Side-chain changes in a minibinder against a Bacteroidota antitoxin

A helical tyrosine, offering a broad ring to pack against, is the landmark of this site, with leucines and isoleucines nearby and charged residues around the edge. The target is a putative toxin-antitoxin system antitoxin component of the TIGR02293 family, from Bacteroidota.

Target sequence: MKSSYPSKENLDFVNDAPTMYYSGNAAIPLNDLTSIQKMQIIKNGISKSYLETLKKATSLDYDSLADALSVTRATLINKKGAQKFSDQISEKIVSLADLYSFGYEVFEDKENFNKWMFLPNQALGGLAPFDIIDNYYGKEEVRNLIGRIAYGVYS

Starting minibinder, 67 residues: SVEEMREEIKSLNEQLMDYAEKSGNAKMFFAAWLIPIYFENVDDEETQKEEIALLKKELEKAKAASQ

A model of the two together, with the target as the first chain:
Amino acid sequence: MKSSYPSKENLDFVNDAPTMYYSGNAAIPLNDLTSIQKMQIIKNGISKSYLETLKKATSLDYDSLADALSVTRATLINKKGAQKFSDQISEKIVSLADLYSFGYEVFEDKENFNKWMFLPNQALGGLAPFDIIDNYYGKEEVRNLIGRIAYGVYS
Amino acid sequence: SVEEMREEIKSLNEQLMDYAEKSGNAKMFFAAWLIPIYFENVDDEETQKEEIALLKKELEKAKAASQ
Repeated sequence: MKSSYPSKENLDFVNDAPTMYYSGNAAIPLNDLTSIQKMQIIKNGISKSYLETLKKATSLDYDSLADALSVTRATLINKKGAQKFSDQISEKIVSLADLYSFGYEVFEDKENFNKWMFLPNQALGGLAPFDIIDNYYGKEEVRNLIGRIAYGVYS
Repeated sequence: SVEEMREEIKSLNEQLMDYAEKSGNAKMFFAAWLIPIYFENVDDEETQKEEIALLKKELEKAKAASQ
């Protein structure tokens, strides 16, 4: 492990917060952020209150959310308000939010996308997309499938 | 004050996320979801004032689109 981790000031995008938030008077969506921008969000940590807003938006219950994040239900419930999850759990939360953001943009119908995530899918060997998003490779496969739907008219 | 502006930013963000969710605007919802995270470590009042102005503008757009 290298110990030359920058301690500060090399993270200029904290000072570039307005740049991250606007592109011609519009806030920048999550899935349009760079990997480095997402990494900074993860290192800041995701609070319980932000998890709850994601839970409401996706209509997932705590059992489903725990499954998707590969954590116990108790791990999610025992945090309160502004208390932050670990970097590892925060990464999983951002990764899940990124996938759902992309799916909602492509489907343009939140309820239809939410249902689709639980429907058995032949492209996934009969598994539902939700069954395989508990890990990086499963999320990648589901993201690719969503992408093929976005380009289905042209391919 | 910085603390008062942070509370205003949080309130505006919650309103914006609510409108974005109800109107089905996923891009705005997830953009707004990130905003308070960036401002947790910002002490610069000028930057906070600019963000409040942006949030008010985005909120007005969201309200107009929901009519």

Every structure and effect described here comes from a computer prediction of the interface, not from measurement.

The tyrosine is target Tyr50, and the binder's second helix meets it with Trp33, Pro36 and Ile37. The first and third helices add peripheral contacts. Each variant is made from the best design so far and compared with it.

Glu58→Val in the binder likely makes a far poorer binder than the starting design. Glu58, on the third helix, only grazes target Asn25, Ala26 and Ala27, yet with valine there is no reliable model of the complex. Such light contacts don't explain the loss.

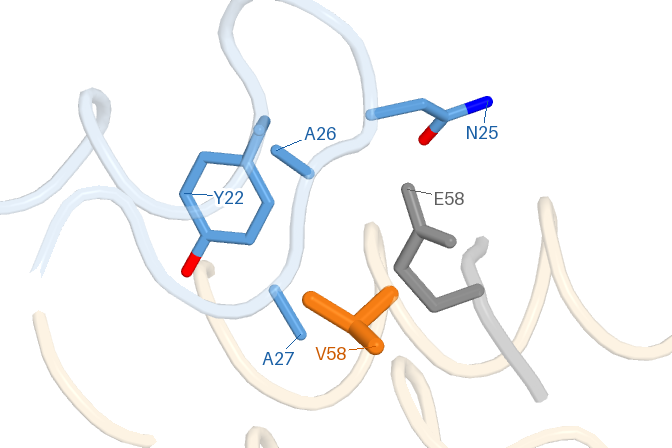
Binder Glu58→Val near target Tyr22, Asn25, Ala26 and Ala27, with the old side chain gray, the new one orange and target residues blue. Throughout, dashed lines are the polar contacts of just the one model drawn; the text goes by what most predictions agree on, which may be fewer bonds.

After Lys27→Ala/Phe29→Ser/Ile35→Leu, the binder is expected to show a large loss in affinity. On the second helix, Lys27 lies against target Pro29 and Glu105, Phe29 covers target Ala57, and Ile35 has no lasting partner. The variant cannot be placed with confidence. Shortening two contacting side chains is a plausible cause, though their effects can't be separated.

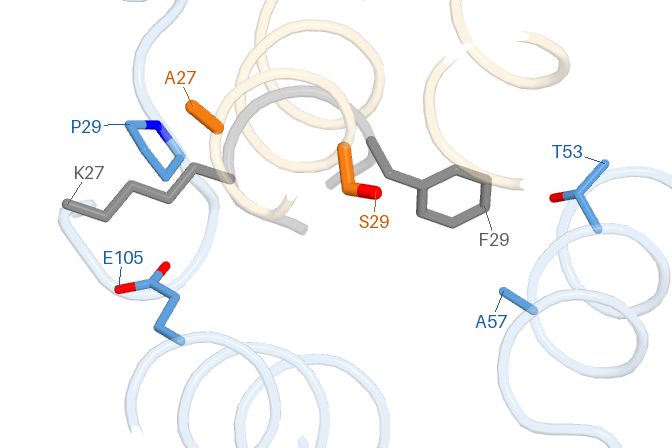
Binder Lys27→Ala and Phe29→Ser, overlaid on the earlier pose, with target Pro29, Ala57 and Glu105.

Set against the starting design, the Ile35→Lys/Tyr38→Trp variant has far superior predicted binding. Lys35 now rests on target Leu33, presumably through the hydrocarbon part of its side chain. The ring at binder position 38 leaves target Met20 and Tyr21 for Gln37 and Gln40, keeping Ile41. The whole binder shifts, bringing its Trp33 against target Thr53 and its Leu54 onto target Leu30, while its Lys27, Phe30 and Ala31 give up some packing. Either mutation could be responsible at this point, and both are carried forward.

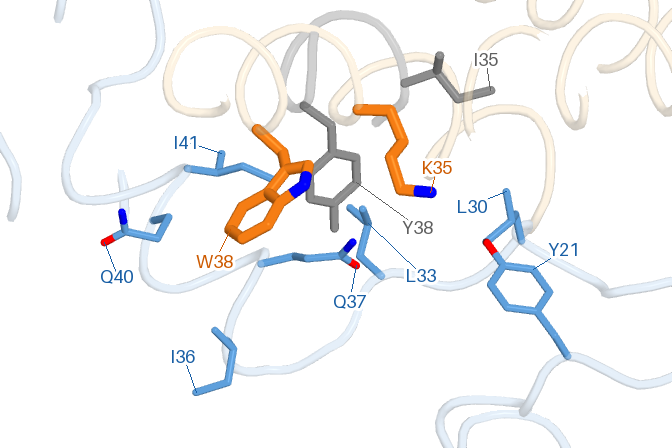
Binder Ile35→Lys and Tyr38→Trp with target Tyr21, Leu33, Gln37, Gln40 and Ile41.

Predicted affinity after Lys35→Ser/Trp38→Gln is sharply reduced, and no dependable complex emerges. Serine is probably too short to reach target Leu33 as lysine does, and glutamine has no ring to lay across target Gln37, Gln40 and Ile41.

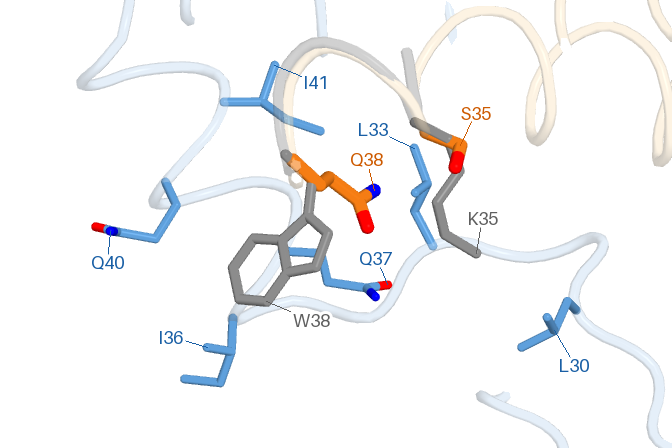
Binder Lys35→Ser and Trp38→Gln, overlaid on the earlier pose, with target Leu33, Gln37, Gln40 and Ile41.

Carrying Leu54→Lys, the binder is expected to attach about as firmly as before. This third-helix position trades packing against target Leu30 for a salt bridge to target Asp32, while binder Phe30 regains contact with that leucine. The gains and losses seem to cancel, so a new salt bridge need not mean a better design. The binder keeps Leu54.

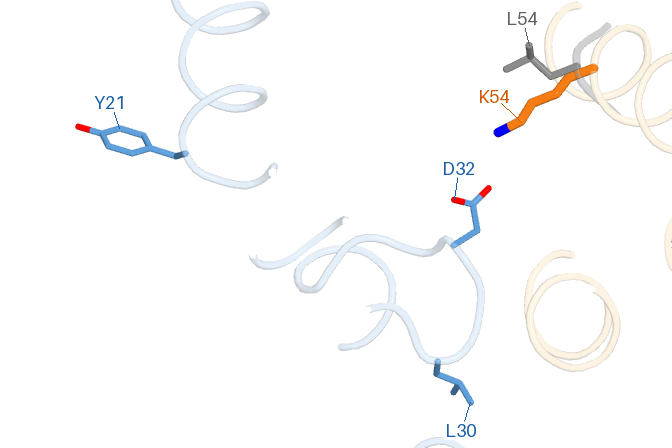
Binder Leu54→Lys with target Tyr21, Leu30 and Asp32.

Were the binder to take on Ile37→Phe, the predicted result would be a severe loss of binding. Ile37 sits among target Ile41, Asn44 and Tyr50, and with phenylalanine the binder finds no convincing placement. Both side chains are hydrophobic, so the likely problem is shape: a long, rigid ring in a space suited to a compact branch.

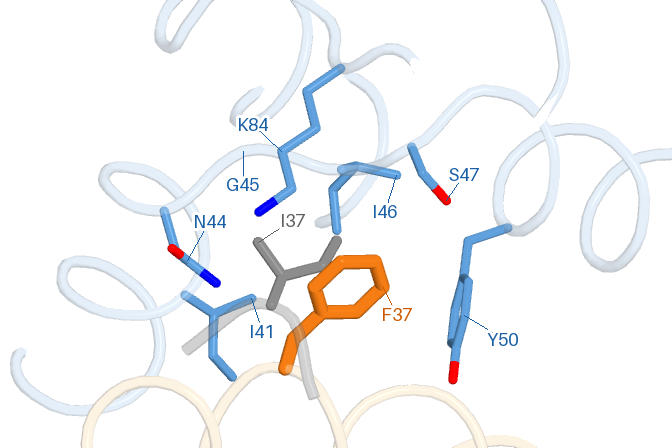
Binder Ile37→Phe with target Ile41, Asn44, Ile46 and Tyr50.

Trp33→Leu likely gives a much poorer binder than the best design so far. The tryptophan lies against target Tyr50, Thr53, Leu54 and Ala97 and hydrogen bonds to that tyrosine's backbone. With leucine, the bound arrangement becomes uncertain. Leucine offers less surface and no side-chain hydrogen bond donor, which suggests that greasiness alone won't satisfy this pocket.

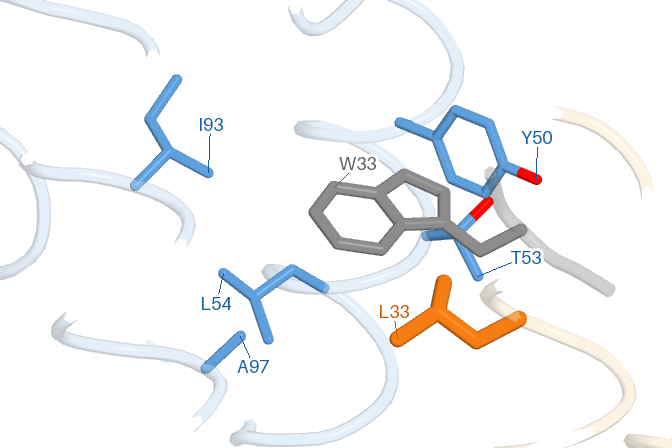
Binder Trp33→Leu with target Tyr50, Thr53, Leu54, Ile93 and Ala97.

After Ala26→Ser/Ala31→Glu/Ile37→Lys, computed affinity falls steeply. Binder Ala26 touches target Tyr104, binder Ala31 touches target Asn31, and binder Ile37 occupies the patch by target Ile41 and Tyr50. All three become polar or charged, and the variant has no trustworthy placement. Burying lysine's charge could be costly, but the other mutations may contribute.

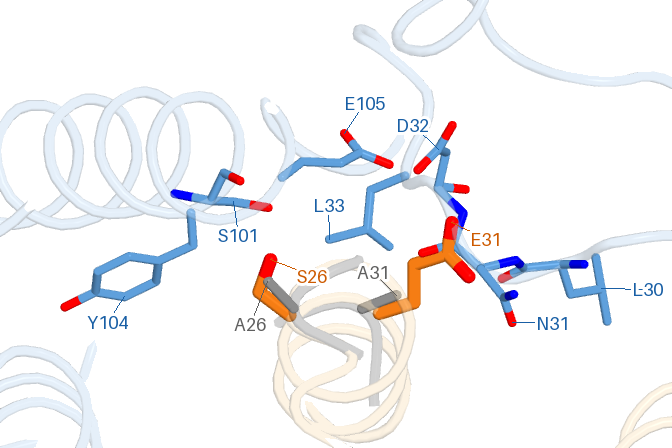
Binder Ala26→Ser and Ala31→Glu, overlaid on the earlier pose, with target Asn31, Asp32, Tyr104 and Glu105.

Compared with the best design so far, the Glu51→Arg/Glu58→Gly variant has far inferior modelled binding. Both third-helix glutamates merely brush target Leu30, with Glu58 also near target Asn31, so the contacts don't account for the lack of a well-defined complex afterward. Glycine may weaken the helix, or the shift toward positive charge may matter.

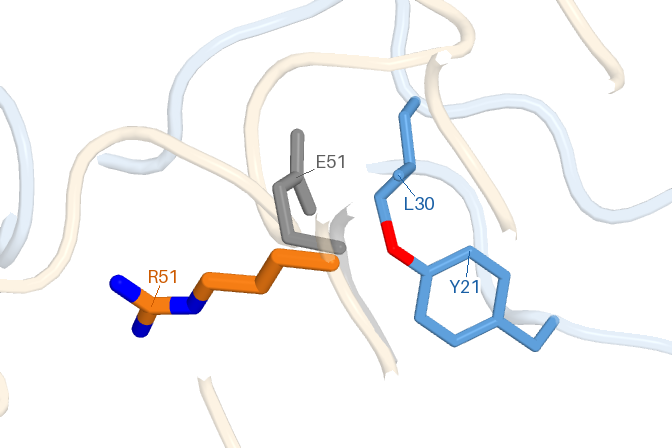
Binder Glu51→Arg, overlaid on the earlier pose, with target Tyr21 and Leu30.

Expected affinity after Ala31→Gly/Trp38→Lys/Glu40→Phe is greatly reduced. The mutations remove the methyl against target Asn31, the ring against target Gln37, Gln40 and Ile41, and the carboxylate that hydrogen bonds to target Asn44. Any of these losses could be why the binder can no longer be positioned reliably.

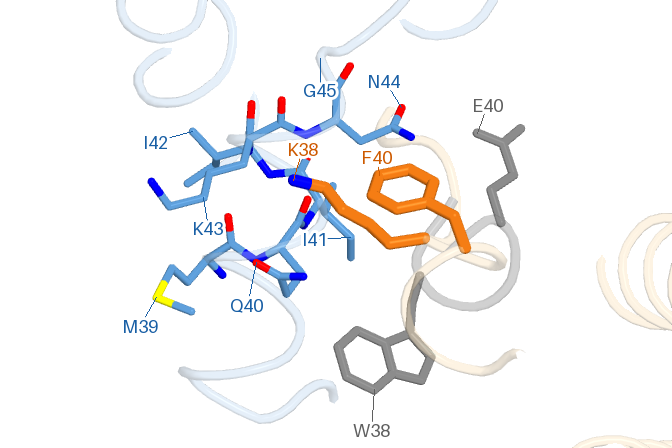
Binder Trp38→Lys and Glu40→Phe, overlaid on the earlier pose, with target Gln40, Ile41 and Asn44.

With Ala31→Gly/Lys57→Asn, the binder is predicted to hold on much less firmly. It moves on the target, and its Gly31 lacks the contact alanine makes with target Asn31. Binder position 57 has no stable partner before or after. Glycine's missing methyl and low helix propensity make it the natural suspect, although it is not tested alone.

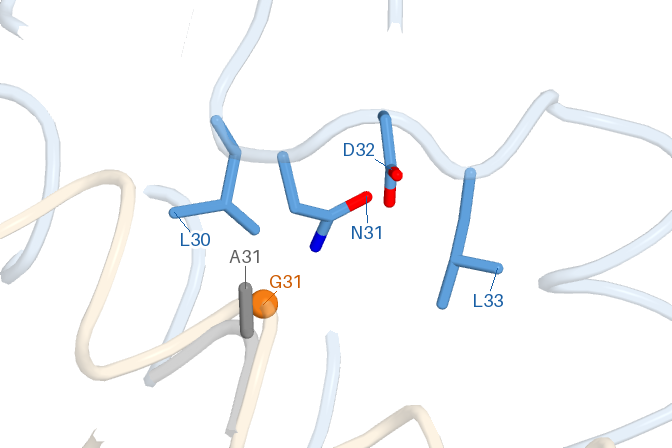
Binder Ala31→Gly with target Leu30, Asn31, Asp32 and Leu33.

Taking on Phe29→Ser/Glu51→Ile would bring a large loss of predicted binding. Binder Phe29 covers target Ala57, whereas binder Glu51 hardly reaches target Leu30. The variant yields no credible complex. Both variants containing Ser29 fare badly, which hints that the ring matters, but each includes other mutations.

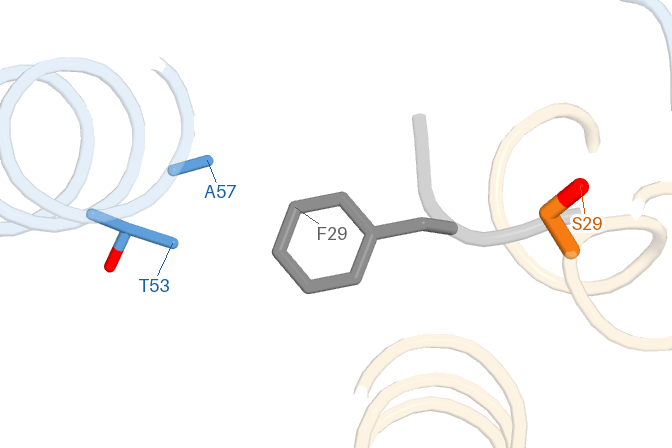
Binder Phe29→Ser, overlaid on the earlier pose, with target Thr53 and Ala57.

Ala31→Tyr/Trp33→Arg/Glu58→Phe likely makes a far weaker binder. Arginine brings a charge to tryptophan's largely nonpolar pocket by target Leu54 and Ala97. Meanwhile, bulky rings replace the alanine against target Asn31 and a glutamate that skims the same stretch. The placement is too uncertain to show new contacts, but losing Trp33 is already predicted to be costly by itself.

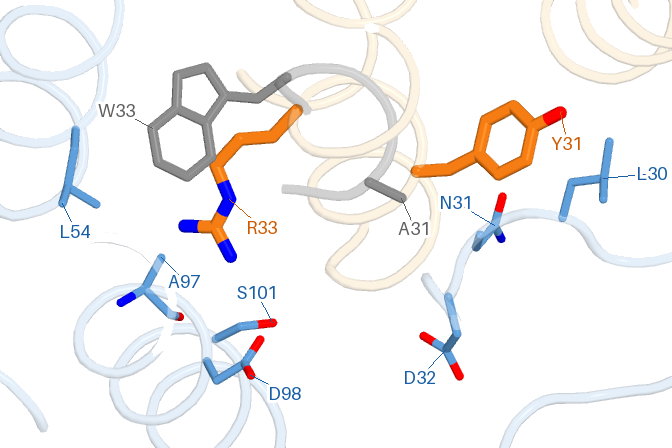
Binder Ala31→Tyr and Trp33→Arg, overlaid on the earlier pose, with target Asn31, Leu54 and Ala97.

After Ile37→Arg/Glu40→Pro/Leu54→Val, the binder is expected to lose much of its affinity, and its position is unresolved. Arginine puts a charge where isoleucine meets target Ile41 and Tyr50. Proline gives up the hydrogen bond to target Asn44 and may distort the second helix, and valine has less reach toward target Leu30. Each is a plausible liability.

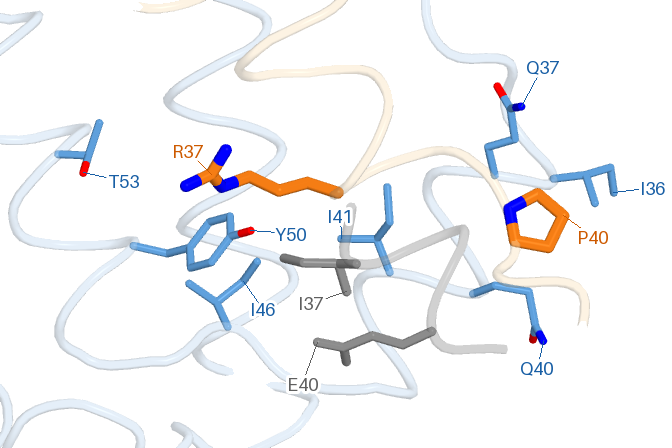
Binder Ile37→Arg and Glu40→Pro, overlaid on the earlier pose, with target Ile41, Ile46 and Tyr50.

Set against the best design so far, the Trp38→Tyr variant shows superior computed binding. Tyrosine keeps the same target partners, Gln37, Gln40 and Ile41, so the contacts don't explain the gain, though a smaller ring with a hydroxyl may suit this partly polar surface. Tyr38 is carried forward. The design now differs from the start only by Ile35→Lys, which isolates the lysine as enough for a large predicted gain.

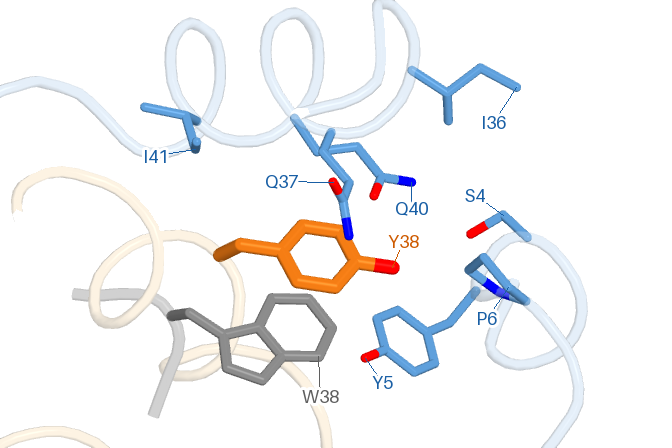
Binder Trp38→Tyr with target Gln37, Gln40 and Ile41.

Predicted affinity after Met28→Leu/Pro36→Ala is improved. Binder position 28 loses a faint contact with target Asn31, while Ala36 settles against target Tyr50, which proline only grazes. The binder shifts, so that its Trp33 reaches target Ile93, its Ile37 target Ile46, and its Tyr38 target Leu33. In exchange, its Leu34 leaves target Ile41 and its Ile37 leaves target Asn44. Replacing a mid-helix proline restores a backbone hydrogen bond donor and may let the helix seat better, though Leu28 could also contribute. Both mutations are kept.

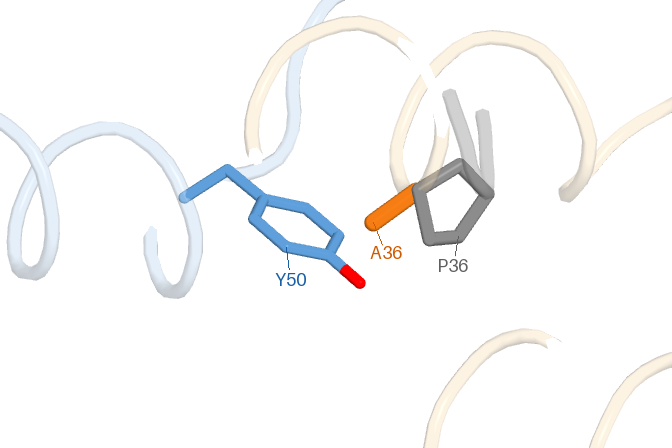
Binder Pro36→Ala with target Tyr50.

Carrying Phe30→Asp/Glu40→His/Glu50→Asp, the binder is expected to attach far less firmly. Its Phe30 nestles among target Leu54, Ala97, Ser101 and Tyr104, its Glu40 now leans on target Tyr50 and forms a salt bridge with target Lys84, and its Glu50 has no regular partner. No clear binding mode remains. A carboxylate probably suits the phenylalanine pocket poorly, and mostly neutral histidine cannot replace the salt bridge.

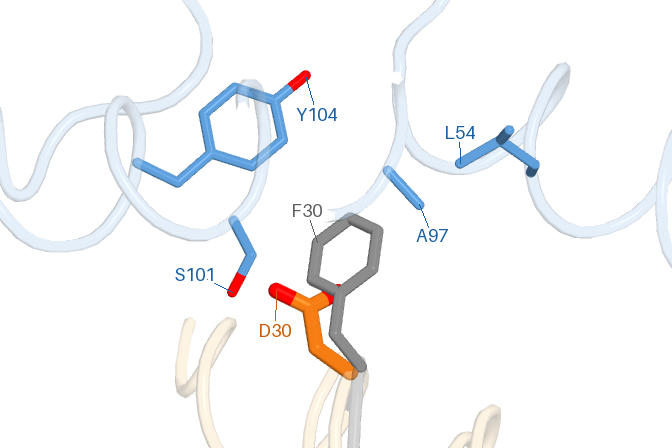
Binder Phe30→Asp, overlaid on the earlier pose, with target Leu54, Ala97, Ser101 and Tyr104.

Were the binder to adopt Phe29→Ile, modelled binding would drop sharply. Isoleucine scarcely reaches target Ala57, which the ring covers. The binder shifts and loses the salt bridge from its Glu40 to target Lys84. Its Glu21 and Lys27 form new ones to target Lys56 and Glu105, and its Phe30 moves onto target Ala57, but these apparently don't compensate. This single mutation suggests that position 29 needs phenylalanine's reach or flat face.

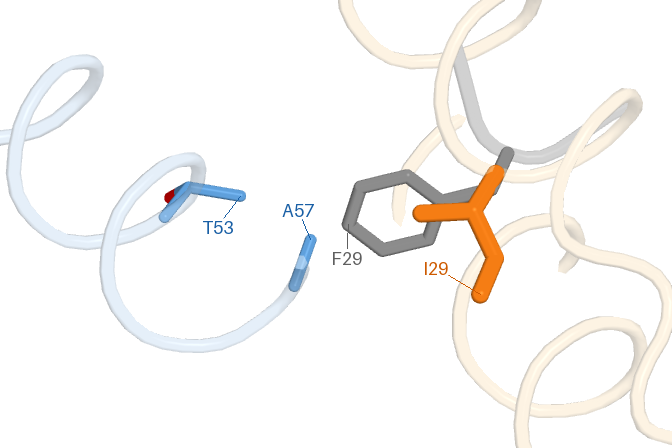
Binder Phe29→Ile with target Thr53 and Ala57.

Ala20→Gly/Ser23→Leu/Ala31→Thr likely gives a better binder than the best design so far. First-helix positions 20 and 23 have no persistent target contact before or after. Binder Ala31 by now only brushes target Asn31, whereas Thr31 packs against target Asn31 and Asp32 and hydrogen bonds to the latter's backbone. Binder Lys27 gains a salt bridge to target Asp32 and, through its own backbone, a hydrogen bond to target Glu105, which binder Ala26 now touches too. Threonine's methyl and hydroxyl offer the most direct explanation, but its effect is not isolated. All three mutations are kept.

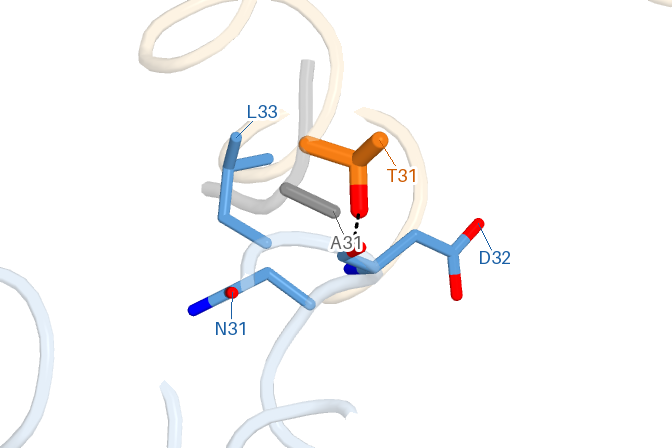
Binder Ala31→Thr with target Asn31, Asp32 and Leu33.

That variant is the best design overall: SVEEMREEIKSLNEQLMDYGEKLGNAKLFFTAWLKAIYFENVDDEETQKEEIALLKKELEKAKAASQ

It differs from the start by Ala20→Gly/Ser23→Leu/Met28→Leu/Ala31→Thr/Ile35→Lys/Pro36→Ala. It is predicted to bind far better, and its interface is modelled with confidence.

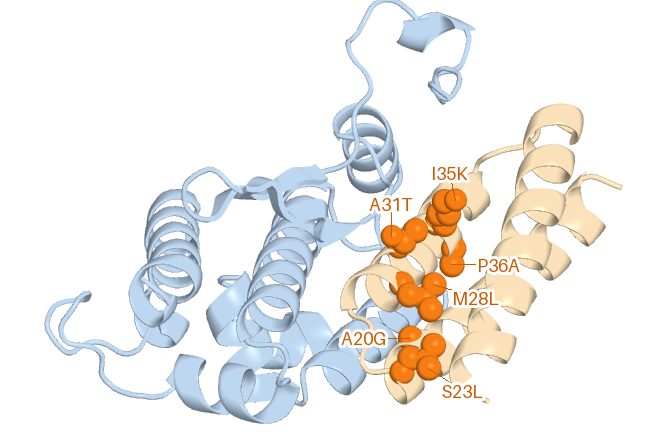
The final complex, with the target pale blue, the binder pale orange and side chains that differ from the start as orange spheres.

The predictions favor a binder whose second helix carries the interface with closely fitted hydrophobic side chains. The clearest preferences, from single mutations, are tryptophan at 33 for packing and a hydrogen bond at target Tyr50, compact isoleucine at 37 beside target Ile41, and phenylalanine at 29 over target Ala57. Binder Phe30 fills the pocket by target Tyr104, though it is changed only in combination, and binder Leu34 packs against target Leu33 and Ile41 but is never varied.

Around that core, they favor lysine at binder position 35 against target Leu33, and tyrosine over tryptophan at 38. With less certainty, they favor alanine over proline at 36, threonine at 31 to meet the backbone of target Asp32, and glutamate at 40 opposite target Lys84. They disfavor trading core side chains for hydrophobic ones of another shape, as well as variants with a charge at 30, 33 or 37 or glycine at 31. Every variant that replaces binder Glu58 also fares badly, so a residue with little target contact is not necessarily free to change.